Substitutions in a nanobody against a Gimesia Knr4/Smi1-like protein

The target was the Knr4/Smi1-like domain-containing protein from Gimesia.

Target sequence, possibly a single domain: MLSEYLLLSDQMRPGYSASLGSANVASEKEFLQEHKTLPDFFIRLYSEVEGTRAGIEDQSLMDFLPGYRLIHWAELRDCCETCHKILGIDGYYPFLANYSSDFYCWKDGAVYDVSHDCPTPTLIHHSVADFLKTICGCYTSGVYFLDEDGYLDYDFEQERLLAIKLNPQVDYWLEG

Starting nanobody, numbered sequentially along the chain: EVQLVESGGGLVQAGGSLRLSCVASGITRKLLPMAWYRQPPGNERDWVATIYRRYLYYADSVKGRFTVSRDNAKNTLYLQMNSLEPEDTATYYCWDIFSQIWGQGTLVTVSS

Modelled complex:
């Protein structure tokens, strides 16, 4: 699922994919016992990686994409609870979190933005495939880059222009 | 090993200002993602503001009134609170997002 994106990430930030940890059978079983009804997307995701580790020593490896970390399976329960408090409904499953209370959520194969101050989720990608194509395109086109301190950063307007092309009929990207 | 100590709380009249500080010790790395939370009396902790590199995030209730900032040389996080209202009364905490460590808290009381 993530192999192309992680390859691109490692080219810019050596050691990034390793920093996400390798899943193991014991941790996967513990995760599944805690989250018995999670969609297959999460089972596949956490069979490949564990997520951004708490207390990571190299902070330049925190972001999965600019401003957002990949939720570690150990924090997923808390993130799901926060999403439920924001939305008041179930069915939106967070997999990326920023450093406040905003998320990228999976719902029925699509990807939504969930902001702490908005009770309405916003569609940003029609599918996980469109999401992955977009963020891979951000690396290959130079929309993602390292800032002067070596941290992952991005060009906001160039991201928007690329995402419009790769996500037709998604209104989120038209609002500039 | 990591410790966070908040200070600068006190009693202030509505419309007034306070500047809170959070000093970190026992850390040799940059404290890139740091947050302020507040706990009003008898309520849960509410997020107030986060600073991460050039990204600044604010709860809607404090946008335009509060400013978060950091002095990396002093390992100190700041919260400048202006135009204070009685509903801003709370114990304010700083939070190191990655180590998941809370400070002890500093009490802010806003009188009407």
């Amino acid at each position: 699922m993530l192999s192309e994106y992680l390859l691109l990430s490692d080219q810019m930030r050596p050691g990034y994919s390793a920093s996400l940890g390798s899943a193991n059978v014991a941790s996967e079983k513990e995760f599944l016992q805690e989250h018995k009804t999670l969609p297959d997307f999460f089972i596949r995701l956490y069979s490949e990686v564990e997520g951004t580790r708490a207390g990571i020593e190299d902070q330049s490896l925190m972001d999965f994409l600019p401003g957002y970390r990949l939720i570690h399976w150990a924090e997923l329960r808390d993130c799901c609870e926060t999403c439920h408090k924001i939305l008041g409904i179930d069915g939106y499953y967070p997999f990326l979190a920023n450093y406040s209370s905003d998320f990228y959520c999976w719902k029925d194969g699509a990807v939504y933005d969930v902001s702490h101050d908005c009770p309405t989720p916003t569609l940003i990608h029609h599918s996980v495939a469109d999401f992955l194509k977009t963020i891979c395109g951000c690396y290959t086109s130079g929309v993602y880059f390292l800032d002067e301190d070596g941290y992952l950063d991005y060009d906001f307007e160039q991201e928007r222009l690329l995402a419009i092309k790769l996500n037709p009929q998604v209104d989120y990207w038209l609002e500039g | 090993e990591v410790q966070l100590v908040e200070s600068g709380g006190g009693l202030v009249q509505a419309g007034g200002s306070l500047r809170l500080s959070c000093v970190a010790s026992g850390i040799t790395r940059k404290l890139l993602p740091m947050a302020w939370y507040r706990q009003p009396p008898g309520n849960e902790r509410d997020w107030v503001a986060t600073i991460y590199r050039r990204y600044l995030y604010y709860a809607d209730s404090v946008k335009g009134r509060f400013t978060v900032s950091r002095d990396n040389a002093k390992n100190t996080l700041y919260l400048q609170m202006n135009s204070l209202e009685p509903e801003d009364t709370a114990t304010y905490y700083c939070w190191d997002i990655f180590s998941q460590i809370w400070g002890q808290g500093t009490l802010v009381t806003v009188s009407s």

Nothing was measured experimentally; all structures and binding effects were computational predictions.

The first mutant combined P33Y, Y52I and F98W, and its predicted affinity was far lower than that of the starting sequence. All three original residues had touched target M62, and binder Y52 had hydrogen-bonded to target D63, which isoleucine cannot do. The mutant could not be placed reliably, so its contacts were unknown.

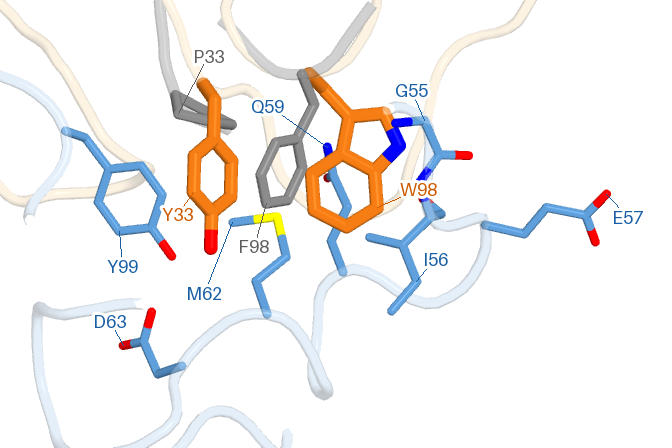
F98W and P33Y overlaid on the parent pose near target M62 and Y99, with old side chains gray, new ones orange and target residues blue. These views use one predicted model apiece and draw its polar contacts as dashes; the discussion ignores those that don't recur across predictions.

With Y57H and F98A, the modelled interaction got weaker. Binder Y57 had rested against target S100, and binder F98 against target G55, I56 and M62. Both replacements were smaller, but without a dependable pose neither could be singled out.

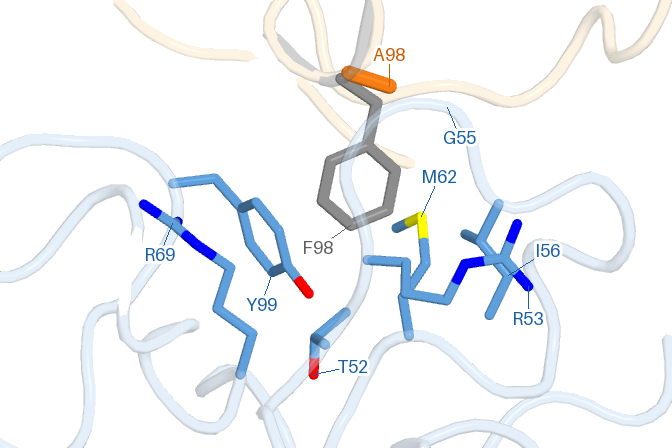
F98A overlaid on the parent pose, beside target G55, I56 and M62.

R53Y and Y55F had a strongly negative predicted effect. Binder R53 had formed salt bridges with target D63, D147 and D153, while binder Y55 lay against target G67. No trustworthy pose emerged, but removing a positive charge from an acidic patch was a plausible cause.

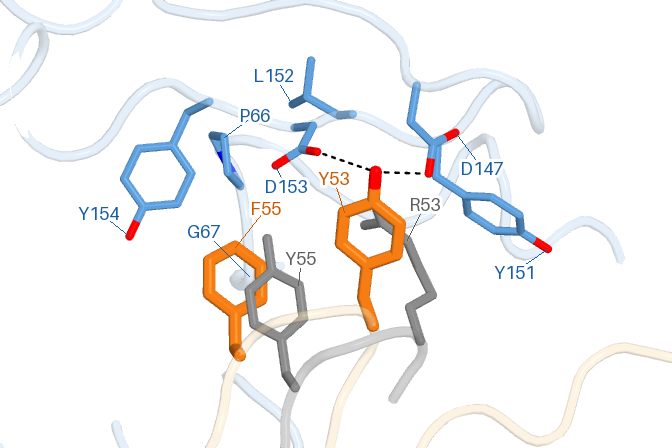
R53Y and Y55F with target G67, D147, Y151 and D153.

P33A with I97F gave higher predicted affinity. Binder A33 kept the contact with target Y99. Where I97 had only grazed that tyrosine, F97 lay against both it and target R69, neighbours well suited to an aromatic ring. This may have outweighed losses elsewhere, including the salt bridge to target D153. The mutant became the parent sequence.

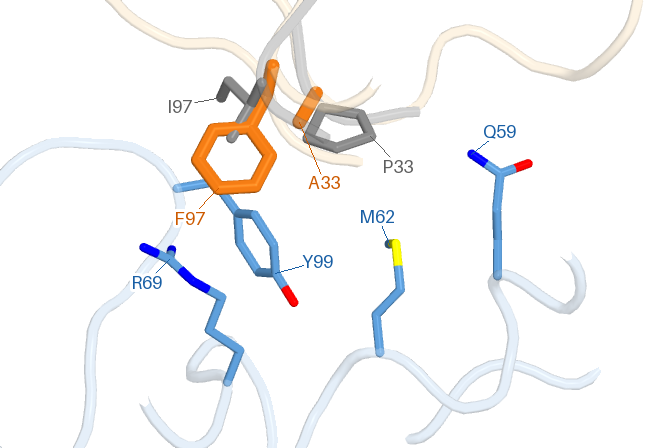
P33A and I97F with target M62, R69 and Y99.

The mutant carrying K30D and F97I was far inferior by the score. Binder position 30 lost its backbone hydrogen bond to target Q59, and the restored isoleucine reached target Y99 but not R69. Losing the ring probably mattered, although the two substitutions were not separated.

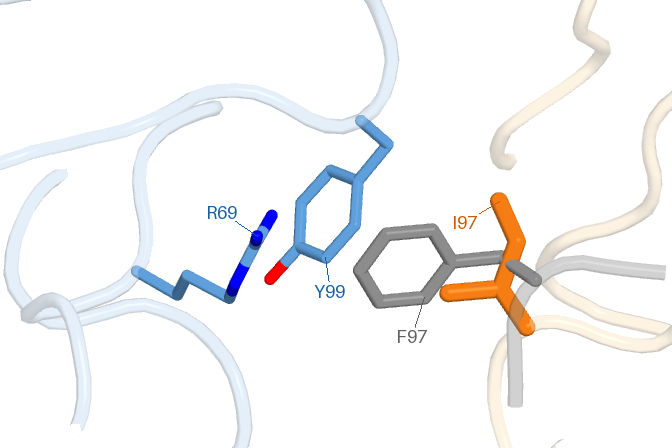
F97I with target R69 and Y99.

R29E, Y52I and Y58K made the modelled interaction much weaker, and no reliable pose was found. In the parent sequence, R29 had hydrogen-bonded to the backbone of target I56 and Y52 to target D63, while Y58 was peripheral. Reversing a charge or removing a hydroxyl could have disrupted those bonds.

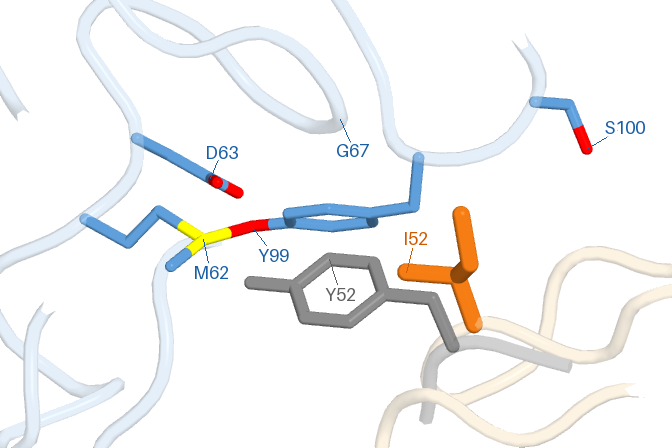
Y52I among target M62, D63, G67 and Y99.

For K30D with F98A, predicted affinity was far higher. The pose shifted: binder A98 formed a backbone-to-backbone hydrogen bond with target G55, and binder D30 kept the backbone bond to target Q59. Binder L32 also bonded to Q59, and the salt bridge to target D153 returned. Alanine may have let its loop settle closer. Each substitution had appeared in an inferior mutant, so context seemed to matter. Both entered the parent sequence.

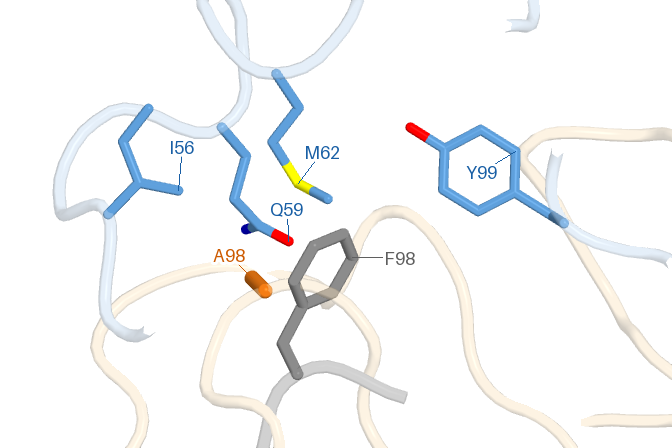
F98A with target I56, Q59, M62 and Y99.

T50S, F97Y and S99T left predicted affinity about the same. Binder S50 retained the hydrogen bond to the backbone of target Y99, and binder Y97 added another while keeping the ring contacts. Binder position 99 stayed marginal. The extra bond brought no evident net gain, and the parent sequence was retained.

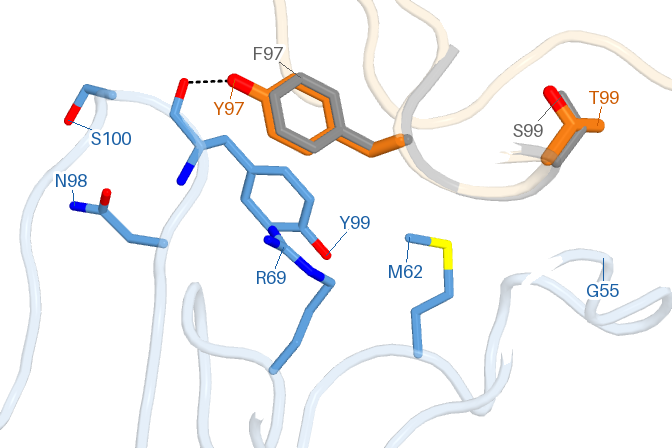
F97Y and S99T with target G55, R69 and Y99.

The predicted effect of R29S with Y57L was strongly negative. Binder R29 had leaned on and hydrogen-bonded to target Y151, and binder Y57 had touched target S100. The shorter replacements may have fallen short of these partners, though the pose was too uncertain to tell.

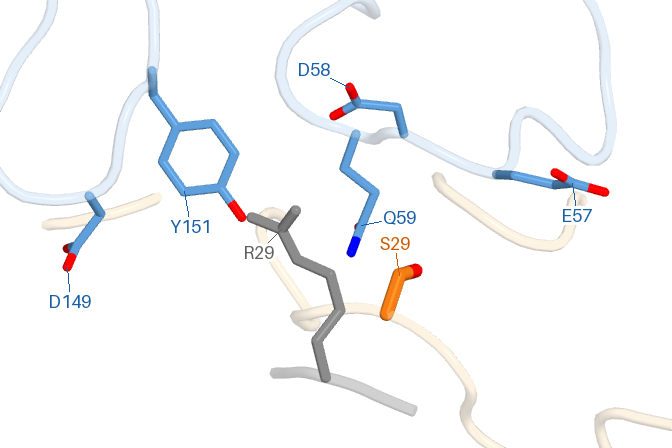
R29S overlaid on the parent pose near target Q59, D149 and Y151.

D30P, A98F and Q100R produced a mutant far inferior by the score. Binder R100 gained a salt bridge to target E75 but approached the like-charged target R69. Binder F98 touched more of the target, yet the backbone bonds from binder positions 30 and 32 to target Q59 disappeared. Added bulk apparently did not make up for them.

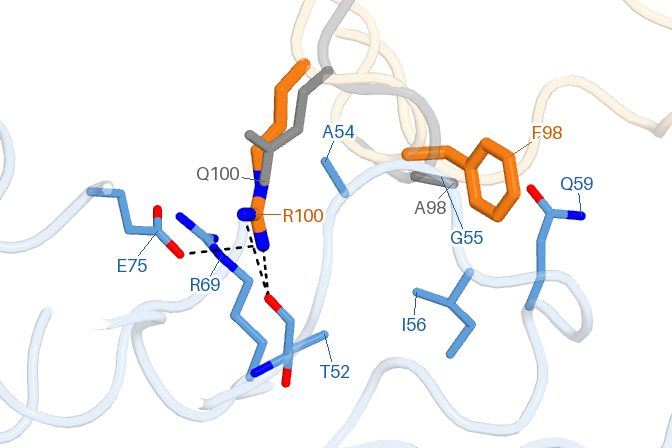
A98F and Q100R with target G55, Q59, R69 and E75.

Predicted affinity was much lower with R29W and Y58S. Binder W29 lay against target Q59, giving up the arginine's hydrogen bond and contact with target Y151. Binder position 58 only brushed target H116 before and after, making the lost arginine the likelier cause.

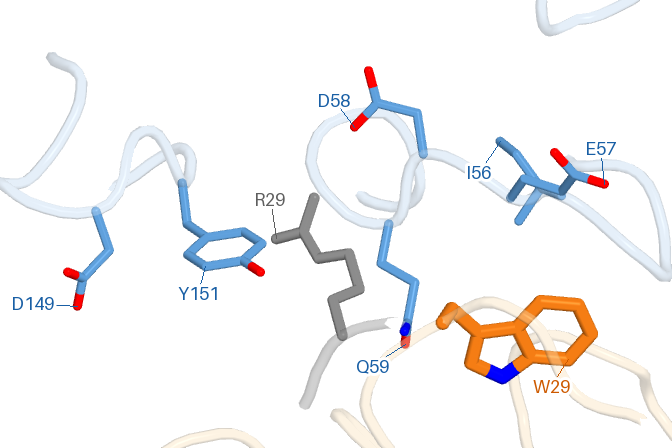
R29W with target Q59, D149 and Y151.

After L31V and Y52N, the modelled interaction got far weaker, with no dependable placement. Binder L31 had scarcely reached target Q59, whereas binder Y52 had bonded to target D63 and touched G67 and Y99. Asparagine can form hydrogen bonds, but probably lacked the tyrosine's reach and broad surface.

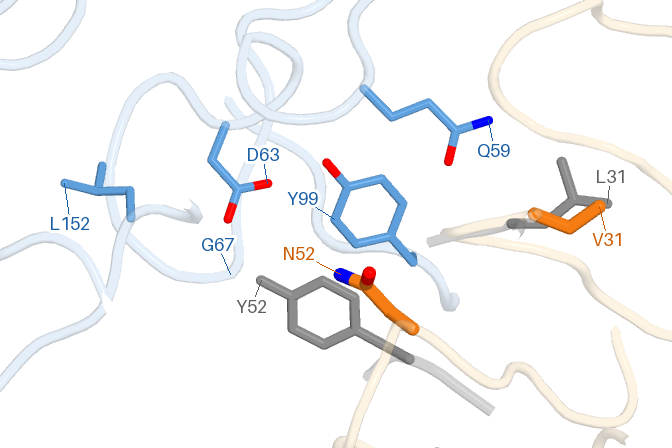
Y52N and L31V with target Q59, D63, G67 and Y99.

Y58Q with S99E had a negative predicted effect. Both positions remained at the fringe, near target H116 and G55 respectively, so their own contacts did not explain it. Elsewhere, binder L32 lost its backbone bond to target Q59 and its contact with M62, suggesting an indirect effect.

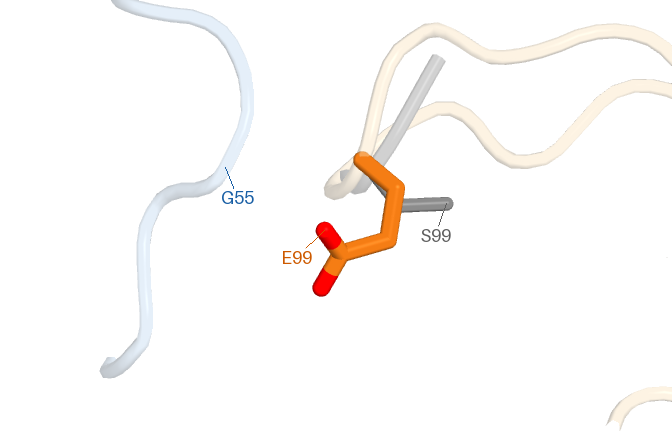
S99E beside target G55.

Combining L32P, Y52L and A98P gave far lower predicted affinity and an unresolved pose. Binder L32 and A98 had made backbone hydrogen bonds to target Q59 and G55. Proline lacks an amide hydrogen and restricts the backbone, so it may have disturbed both, while leucine could not replace the tyrosine's bond to target D63.

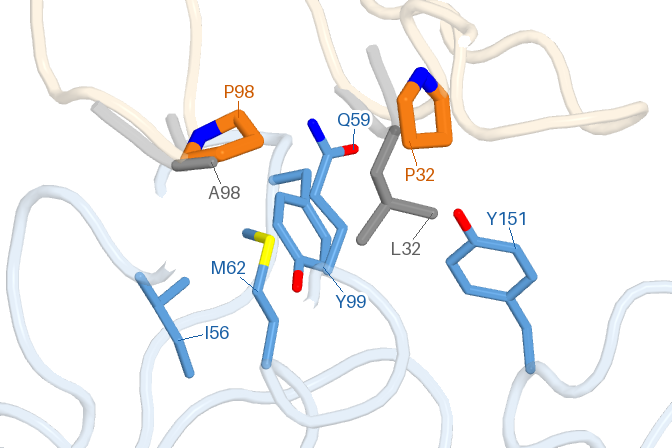
A98P and L32P with target Q59, M62 and Y151.

By the score, the mutant with L31W and Y57H was far inferior. It put a bulky ring at a marginal site near target Q59 and replaced the tyrosine that met target S100. As with the earlier substitutions of binder Y57, no reliable pose resulted, although none had changed that position alone.

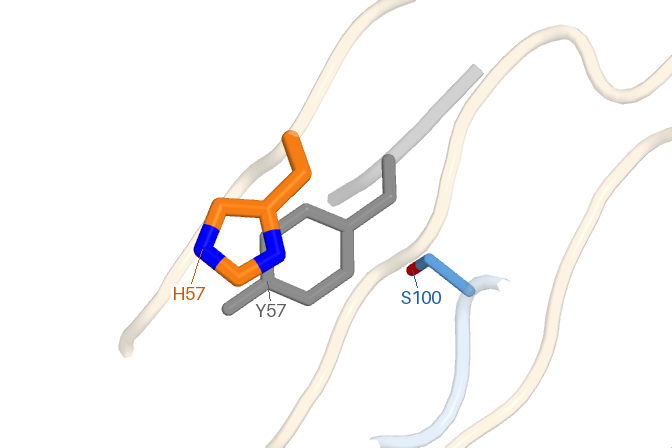
Y57H beside target S100.

A98F and Q100K made the modelled interaction much weaker. Binder F98 lacked alanine's backbone bond to target G55, and binder L32 lost its bond to target Q59. Binder Q100 had touched target A54 and bonded to E75, but lysine found no steady partner. A complementary charge thus did not guarantee a salt bridge.

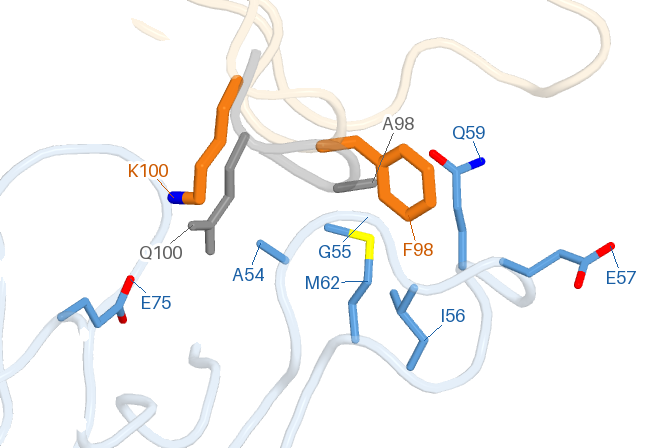
A98F and Q100K with target A54, G55, Q59 and E75.

The predicted effect of L32I, T50S and Q100R was positive. Binder R100 replaced glutamine's hydrogen bond to target E75 with a salt bridge, this time with binder A98 retained and no close approach to target R69. Binder I32 still touched target Q59 and Y151 but lost the backbone bond and the M62 contact, while binder S50 kept its bond to target Y99. The salt bridge plausibly helped, though it was not isolated. All three joined the parent sequence.

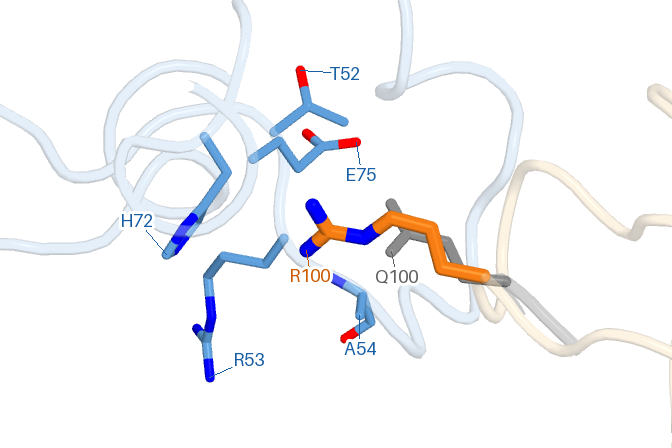
Q100R with target A54, H72 and E75.

With A33K and F97L, predicted affinity was far lower. Both original residues had lain against target Y99, with binder F97 also meeting target R69. A long, charged lysine may have crowded this site, and leucine offered no ring, but there was no credible pose to confirm either idea.

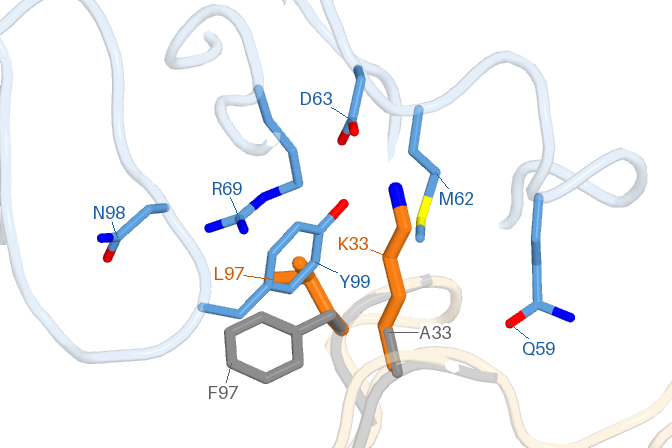
F97L and A33K overlaid on the parent pose near target M62, R69 and Y99.

The best design carried K30D, L32I, P33A, T50S, I97F, F98A and Q100R. Its interface was confidently modelled, and its predicted affinity was far higher than at the start.

Final sequence: EVQLVESGGGLVQAGGSLRLSCVASGITRDLIAMAWYRQPPGNERDWVASIYRRYLYYADSVKGRFTVSRDNAKNTLYLQMNSLEPEDTATYYCWDFASRIWGQGTLVTVSS

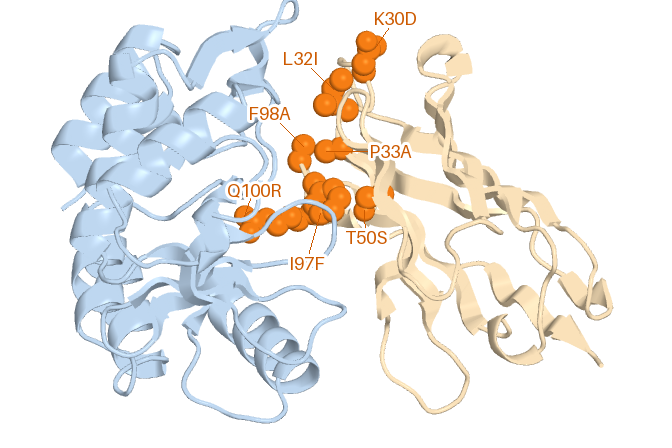
The final complex, with the target pale blue, the binder pale orange and side chains that differ from the start as orange spheres.

Against this target, the predictions favored an aromatic residue at binder position 97 to meet target R69 and Y99, alanine at binder positions 33 and 98, and arginine at binder position 100 to reach target E75. In CDR2, they favored keeping R53 for target D147 and D153, Y52 for target D63 and Y99, Y57 for target S100, and serine or threonine at position 50 for the backbone of target Y99. CDR1 held target Q59 through the backbone of D30, with leucine or isoleucine at position 32 against target Q59 and Y151. Framework W47 against target S100, S101 and H116, and framework E44 paired with target K85, were never varied.

The predictions disfavored mutants that replaced binder R29, Y52, R53 or Y57, introduced prolines at backbone-bonding positions, or restored bulk at position 98 after the pose had shifted. Because every mutant combined substitutions, these preferences remained inferences, and more contact alone did not ensure higher predicted affinity.